Mutating a minibinder against a Flavobacterium thioredoxin

The target is a thiol-disulfide isomerase or thioredoxin from Flavobacterium.

Target sequence: MKKAILLLAITASLTSCKAQKKPIMTSETTVVKTNDILLGKHAKEALLNIPYSLWYKPNHENYKPNTTTITELKKYTEGVSVTLFMGTWCEDSQQQVPAFYKILEHLQFNNDAVTLIAMDKNKTTSEQFEKDLNITNVPTFIFHKNGKELYRIVERPMETLEKDMLKIVTGQPYKHAYEN

Starting binder: RRRRRRRRRRRERRRLERRLRSLQQLRRQLIDLASELIQQLRNASANRGANGGPFDVSPYMQIVNALIQVLIFIRKLEIRMRRLRRRLRRLRRR

Predicted complex (target, then binder):
């Protein structure tokens, strides 16, 4: 309690991972610079370093994928690739990205078929990896089969990550959290 | 129409409850990590200069930096949990 009071004045917290129109970069930019926000294309191992490991390791350890769903999902991984946009500052990314990699471990999925892209709070990258992809929220998981885009999981799954993934890779109708 | 809105509220409430439990678990794990880092800091302080060479502050400062980052993140989690509890109270009103 007493040590938590010391931190009250320093913390700035975002309630949503939603994309923002060209915001004025003031105090949030300052916080971003002091919090070592990861930017650009990276291997998953970048998330094993402090400060990202502080949410990555425990959230990865704590996630328990549905075993029945994993068994079925294994049958449909051939030719699948995923482009993943995330923000290391984003609570939903901090929850879903470690869970996603836990699922991939259970699938014995080749991580070379995953492209991990970390974005700033404006949901941009220096290399403009998001160009023409309409990345409005993070995390966004874009699934391809044999090079063709199938569906996306945007921000959070409708059921669980692995259940949503199964619908996507089997070609079942799928609408993400921002579609109706 | 009222039945659809009630179903959406129950789904949202359950989602937020799961999120709160997840954050509580993460906070406990980070408190345990902070305790481990404090112990490592004590051990590093006790071994200062024990080998007869100049004290290298770099490993000591790495532990200090890690501890600072853990405490900052614990505070962020506490803020998230308070916001989440407020949202849950609103969804639970009848």
């Amino acid at each position: 309690m007493k040590k938590a009071i010391l931190l009250l004045a320093i913390t700035a917290s975002l309630t949503s991972c939603k994309a923002q129109k060209k915001p004025i970069m003031t105090s949030e930019t300052t916080v971003v610079k002091t919090n070592d926000i990861l930017l650009g294309k990276h291997a998953k191992e970048a998330l094993l370093n402090i400060p990202y490991s502080l949410w990555y390791k425990p959230n990865h350890e704590n996630y328990k994928p549905n075993t029945t769903t994993i068994t079925e999902l294994k049958k449909y991984t051939e030719g699948v690739s995923v482009t993943l946009f995330m923000g290391t500052w984003c609570e939903d990314s901090q929850q879903q990205v470690p869970a996603f990699y836990k699922i991939l471990e259970h699938l014995q999925f080749n991580n070379d078929a995953v492209t991990l892209i970390a974005m700033d709070k404006n949901k941009t990258t220096s290399e403009q990896f998001e160009k023409d992809l309409n990345i409005t929220n993070v995390p966004t998981f874009i699934f391809h089969k044999n090079g063709k885009e199938l569906y996306r999981i945007v921000e959070r799954p409708m059921e669980t990550l692995e259940k949503d993934m199964l619908k996507i890779v089997t070609g079942q109708p799928y609408k993400h959290a921002y579609e109706n | 129409r009222r039945r659809r809105r009630r179903r959406r509220r129950r789904r949202e409430r359950r989602r937020l409850e799961r999120r709160l439990r997840s954050l509580q678990q993460l906070r406990r794990q980070l408190i345990d990590l902070a305790s481990e880092l404090i112990q490592q800091l004590r051990n590093a302080s006790a071994n200062r200069g024990a080998n007869g060479g100049p004290f290298d502050v770099s490993p000591y400062m790495q532990i200090v930096n890690a501890l600072i980052q853990v405490l900052i993140f614990i505070r962020k989690l506490e803020i998230r949990m308070r916001r989440l509890r407020r949202r849950l109270r609103r969804l639970r009103r009848r």

Every structure and outcome here is a computed prediction, and none has been measured in an experiment.

Problem. What does R19K+F73L, with a mutation in each helix, do to the starting binder?

Solution. Predicted binding is much weaker. R19 forms salt bridges with the target's E91 and D92 and rests against its Q95, while F73 lies against the target's L54, W55 and Q94. The mutant cannot be placed reliably, so its contacts are unknown. Lysine offers fewer hydrogen bonds than arginine and leucine lacks a flat ring, so either could be responsible. The starting binder remains the working design.

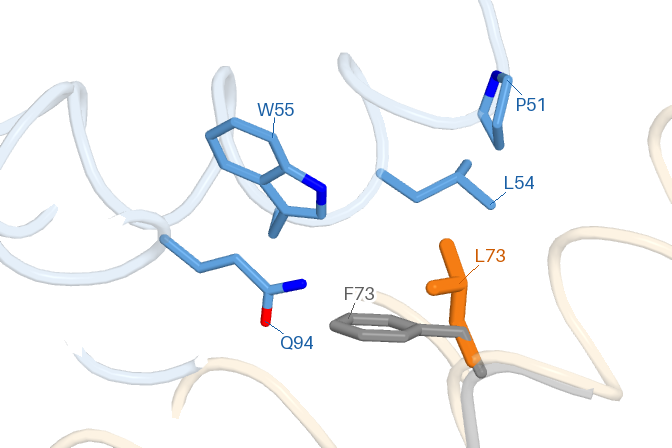
F73L beside the target's P51, L54, W55 and Q94, with the old side chain gray, the new one orange and target residues blue. Throughout, dashed lines are the polar contacts of just the one model drawn; a bond that most other predictions lack is treated as absent in the text.

Problem. How does S35G, in helix 1, compare with the working design?

Solution. Predicted binding is about the same. The binder shifts, but neither serine nor glycine makes steady contact with the target. Glycine tends to loosen a helix, yet no cost shows here. S35 stays.

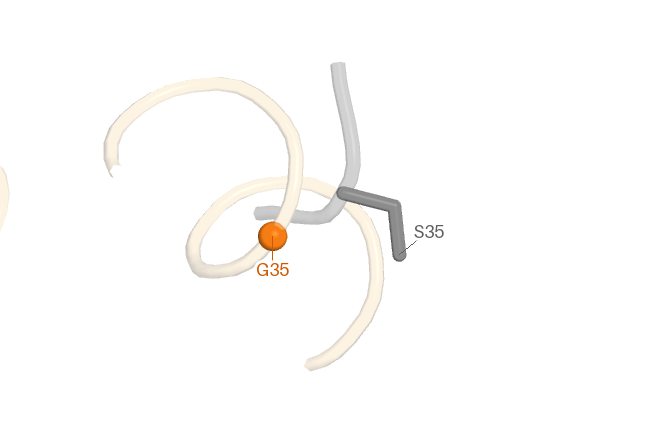
S35G, with no target residue close enough to draw.

Problem. What follows from reversing a charge in helix 2 with R75E?

Solution. There is little change in predicted binding. The pose moves, but neither side chain has a lasting partner on the target, which probably explains why the sign of the charge matters so little. R75 is retained.

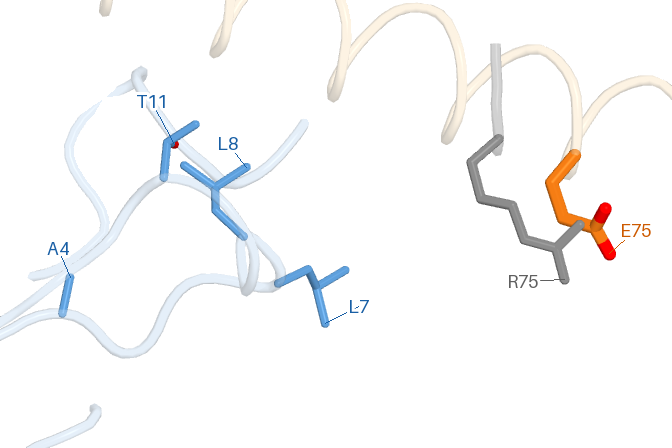
R75E with the target's A4, L7, L8 and T11.

Problem. How does F73M, in helix 2, fare on its own?

Solution. It greatly weakens predicted binding. Phenylalanine covers the target's L54, W55 and Q94, whereas methionine yields no dependable pose. Both replacements tried here are hydrophobic, which suggests that this patch needs the broad, rigid ring as well. F73L could therefore explain the first result, though R19K is not cleared. F73 stays.

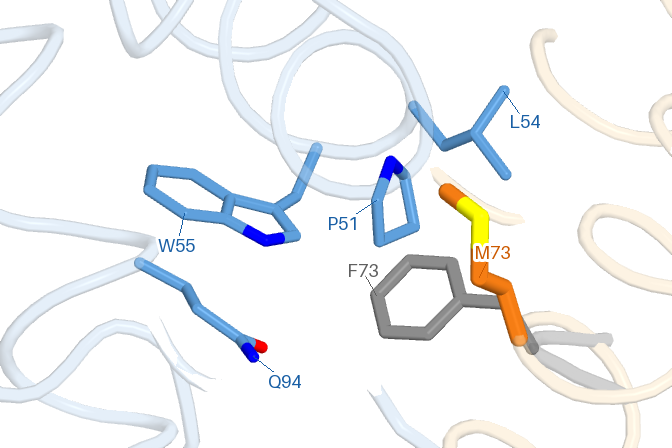
F73M with the target's P51, L54, W55 and Q94.

Problem. What happens when A66W enlarges a side chain in helix 2?

Solution. Predicted binding becomes far weaker. A66 just grazes the target's I50, and with tryptophan the complex has no trustworthy arrangement. The likely reason is that a gap suited to a methyl group cannot hold an indole. Alanine is kept.

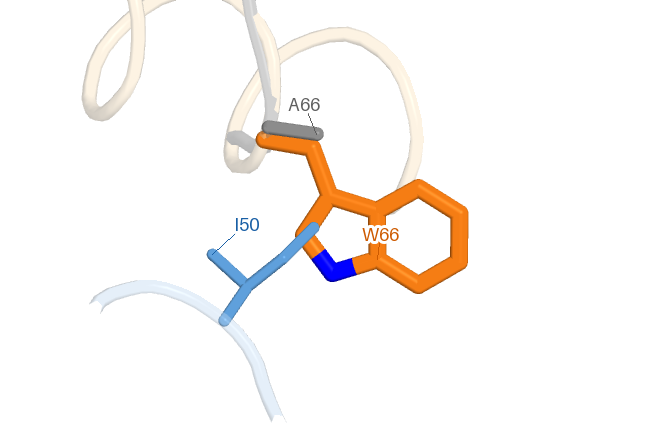
A66W with the target's I50.

Problem. What is the effect of shortening a helix 1 side chain with L26V?

Solution. Predicted binding is stronger. Valine sits against the target's P58, as leucine does, but the binder shifts and its Q29 gains a hydrogen bond to the target's E61. The shorter side chain may let the helix settle where that polar partner is within reach. L26V joins the working design.

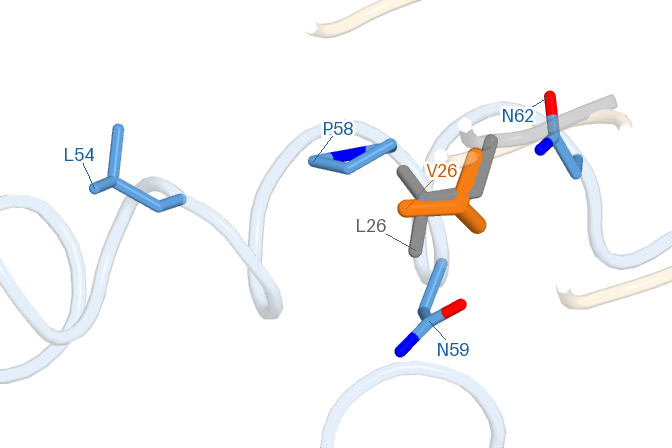
L26V with the target's L54, P58, N59 and N62.

Problem. Where does N65E+R80W, both in helix 2, leave the working design?

Solution. The pair makes predicted binding much weaker, and it is dropped. N65 has no steady contact at this stage, but R80 lies along the target's E91, forms a salt bridge with it and hydrogen-bonds to the target's Q94. The mutant has no reliable pose. Losing arginine's charge is a plausible cause, although the new glutamate may also contribute.

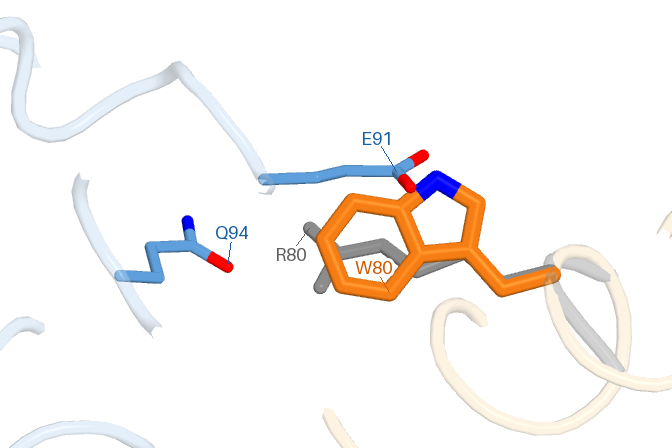
R80W with the target's E91 and Q94.

Problem. What comes of replacing an aromatic residue in helix 2 with Y60I?

Solution. Predicted binding hardly changes, despite a shift in pose. Neither residue holds a contact with the target, so this ring, unlike that of F73, seems dispensable. The mutation is not adopted.

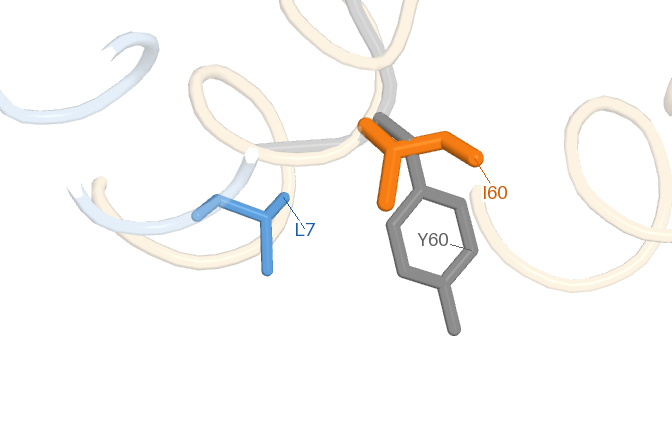
Y60I with the target's L7.

Problem. And what of I79V, which trims a carbon from a helix 2 side chain?

Solution. The predicted strength of binding is similar. The binder moves, but position 79 stays out of steady contact either way, even though its neighbor R80 is engaged. I79 remains.

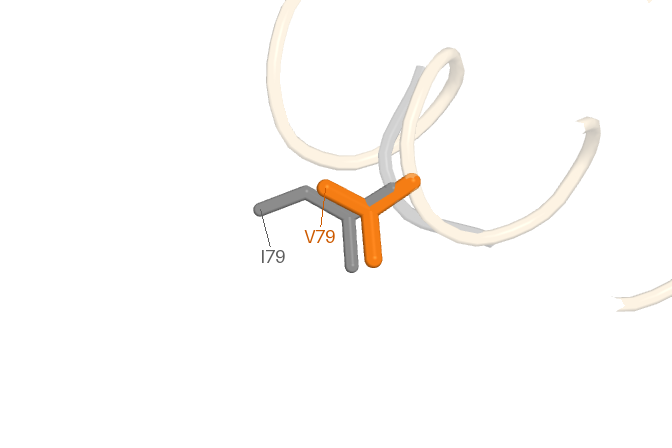
I79V, with no target residue near enough to show.

Problem. What does a larger hydrophobic residue do in helix 2, as in V70F?

Solution. Binding is predicted to be far weaker. V70 nestles against the target's L54, and with phenylalanine no convincing pose emerges. As at position 66, the added bulk probably crowds a close fit. Valine stays.

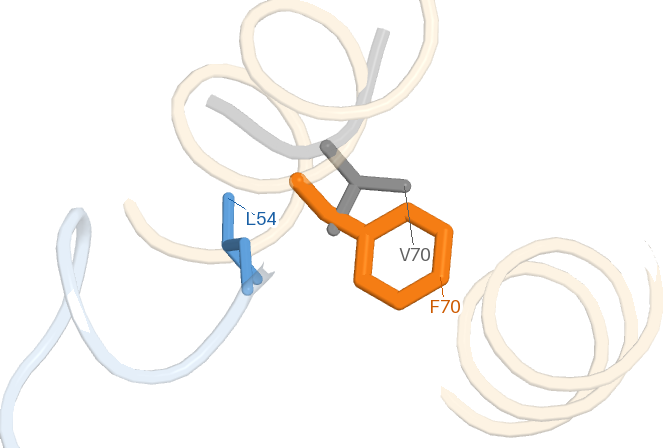
V70F with the target's L54.

Problem. How does L67W, in the same stretch of helix 2, turn out?

Solution. Predicted binding is essentially unchanged. The pose adjusts, and neither leucine nor tryptophan steadily touches the target. Bulk is presumably tolerated because this position lies outside the contact surface. L67 is retained.

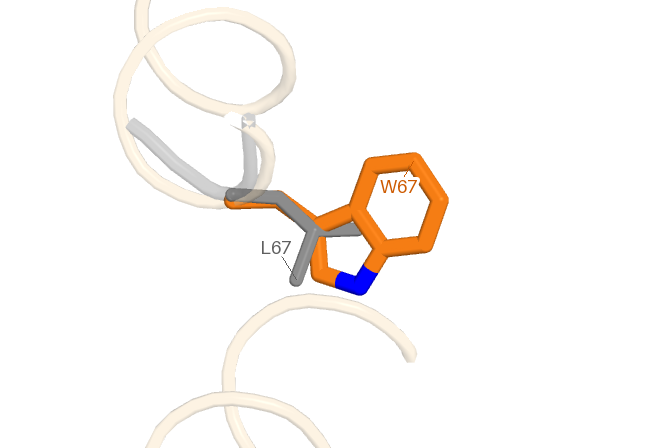
L67W, with no target residue within drawing range.

Problem. What results from L30N+P59A, in helices 1 and 2 respectively?

Solution. Together they give stronger predicted binding. L30 leans on the target's L54, whereas N30, in a shifted pose, hydrogen-bonds to that residue's backbone. Position 59 has no steady contact before or after, though replacing proline with alanine could stabilize helix 2. Neither mutation is tested alone, so the credit cannot be divided. Both enter the working design.

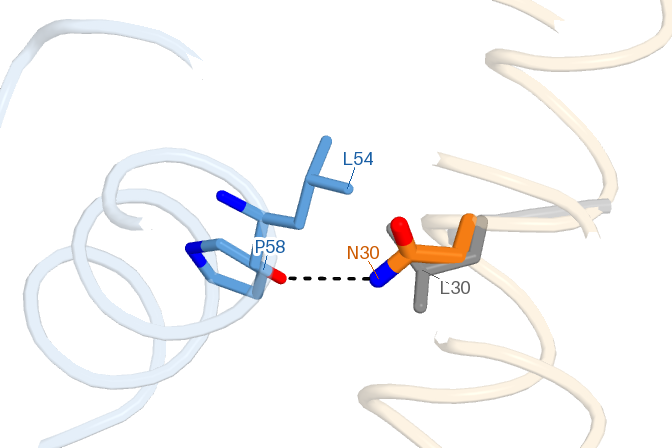
L30N with the target's L54 and P58.

Problem. What does rearranging the charges of helix 1 with E17R+R42Q do?

Solution. It leaves predicted binding about where it was. Neither position has a steady target partner, with the old side chains or the new, so these charges seem to matter little to the interface. The pair is set aside.

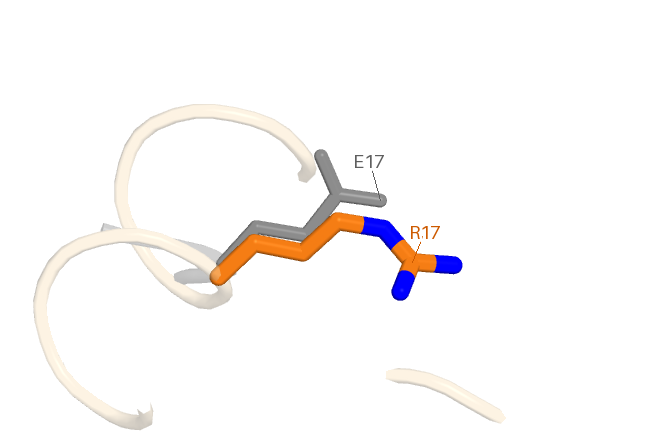
E17R, with no target residue close enough to include.

Problem. How does the working design respond to Q29D+Q69L, one in each helix?

Solution. Predicted binding is weaker. Q29 hydrogen-bonds to the target's E61 and N62, while D29 keeps only the packing against the target's P58. The binder shifts, and its Q25 also loses its hydrogen bond and packing with the target's N62. L69 touches the target's I50 just as Q69 does. Aspartate, shorter and liable to repel the target's E61, is the likelier culprit, but it is not tested separately. Both glutamines stay.

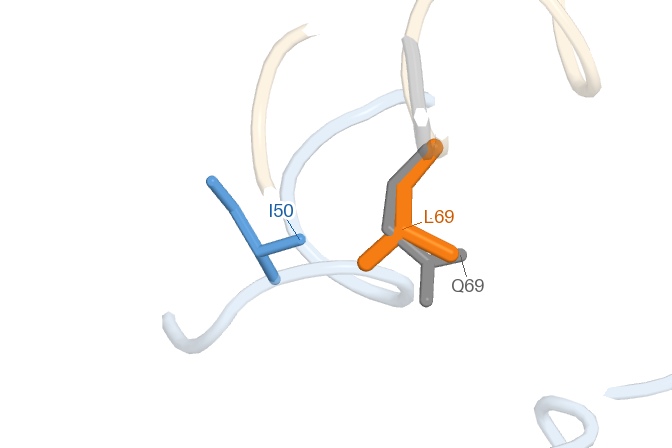
Q69L with the target's I50.

Problem. What is the result of R15Y, in helix 1?

Solution. Predicted binding comes out about even. R15 sits near another positive charge, the target's R156. Tyrosine packs against that arginine instead, and as the pose shifts, the binder's E12 forms a salt bridge with it. These changes look favorable, and the contacts do not explain why they bring no gain. R15 remains.

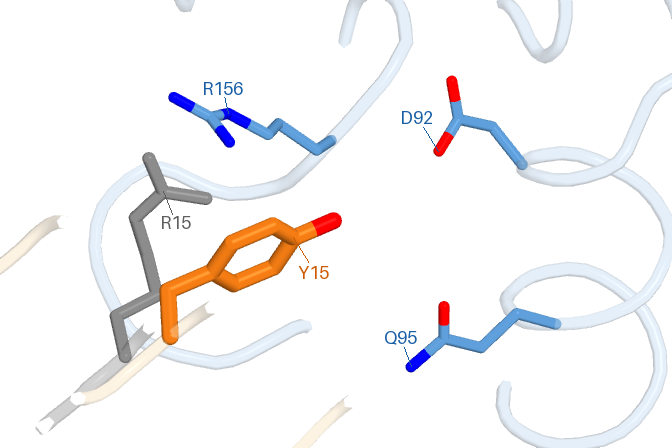
R15Y with the target's D92, Q95 and R156.

Problem. What happens when S22A removes a hydroxyl from helix 1?

Solution. No clear difference appears in predicted binding. S22 hydrogen-bonds to the target's Q95 in the starting binder, but in the working design it only brushes the target's N59. Alanine makes no steady contact in its shifted pose, so there was probably little left to lose. S22 is kept.

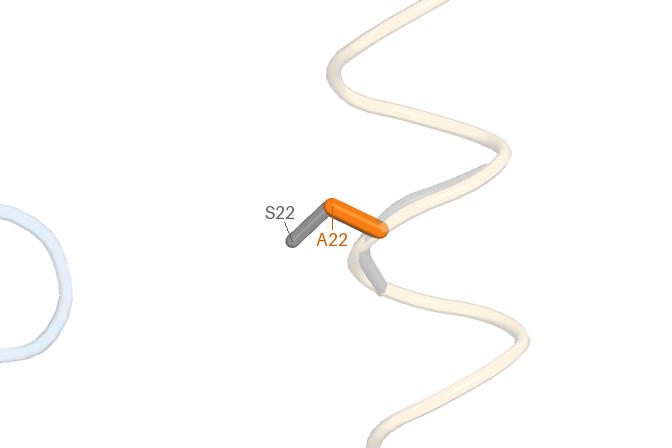
S22A, with no target residue near enough to draw.

Problem. What does R15Y+Y60F do, pairing the helix 1 tyrosine with a mutation in helix 2?

Solution. Predicted binding is again much the same. The pose shifts, Y15 lies against the target's R156, and the binder's E12 gains its salt bridge to that residue. Position 60 has no steady contact with either ring. Neither mutation is adopted.

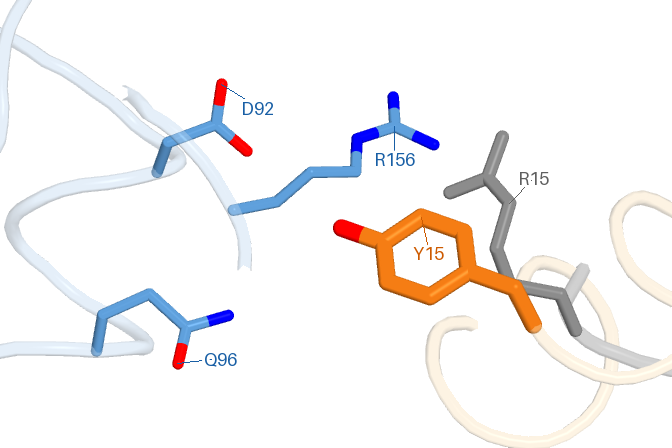
R15Y with the target's D92, Q96 and R156.

The best design overall carries L26V+L30N+P59A. Its predicted binding is much stronger than that of the starting binder, and its interface is modelled with confidence.

Final binder: RRRRRRRRRRRERRRLERRLRSLQQVRRQNIDLASELIQQLRNASANRGANGGPFDVSAYMQIVNALIQVLIFIRKLEIRMRRLRRRLRRLRRR

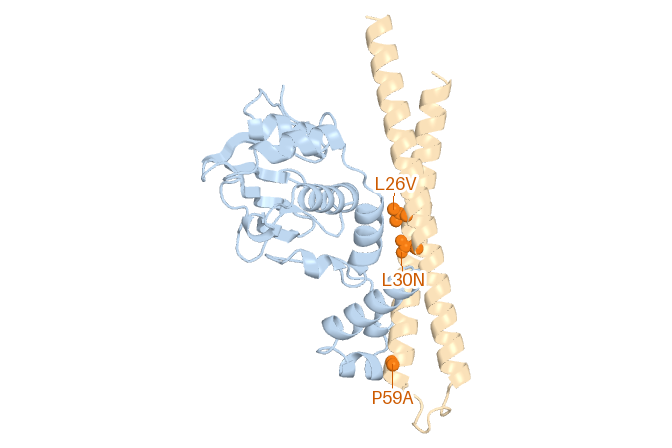
The final complex, with the target pale blue, the binder pale orange and the side chains that differ from the start as orange spheres.

What, then, does this target want? On helix 2, the predictions favor an aromatic F73 against the target's L54 and W55, a compact V70 against its L54, and a small A66. The binder's N65 and Q69 add packing against the target's V31 and I50, respectively.

On helix 1, they favor a short hydrophobic V26 against the target's P58, with Q25 reaching the target's N62 and Q29 its E61 and N62. They also favor N30, bonded to the backbone of the target's L54, at least in combination with A59.

Around this core, the model pairs the binder's positive side chains with the target's acids: R19 with D92, K76 with D36 and R80 with E91. The individual worth of these salt bridges is untested.

The predictions argue against large aromatics at binder positions 66 and 70 and against losing the ring at 73. Designs containing R19K, R80W or Q29D also have weaker predicted binding, though each carries a second mutation. Removing the like charge at position 15 brings no clear benefit, and neither do the changes tried at 17, 22, 35, 42, 60, 67, 75 and 79.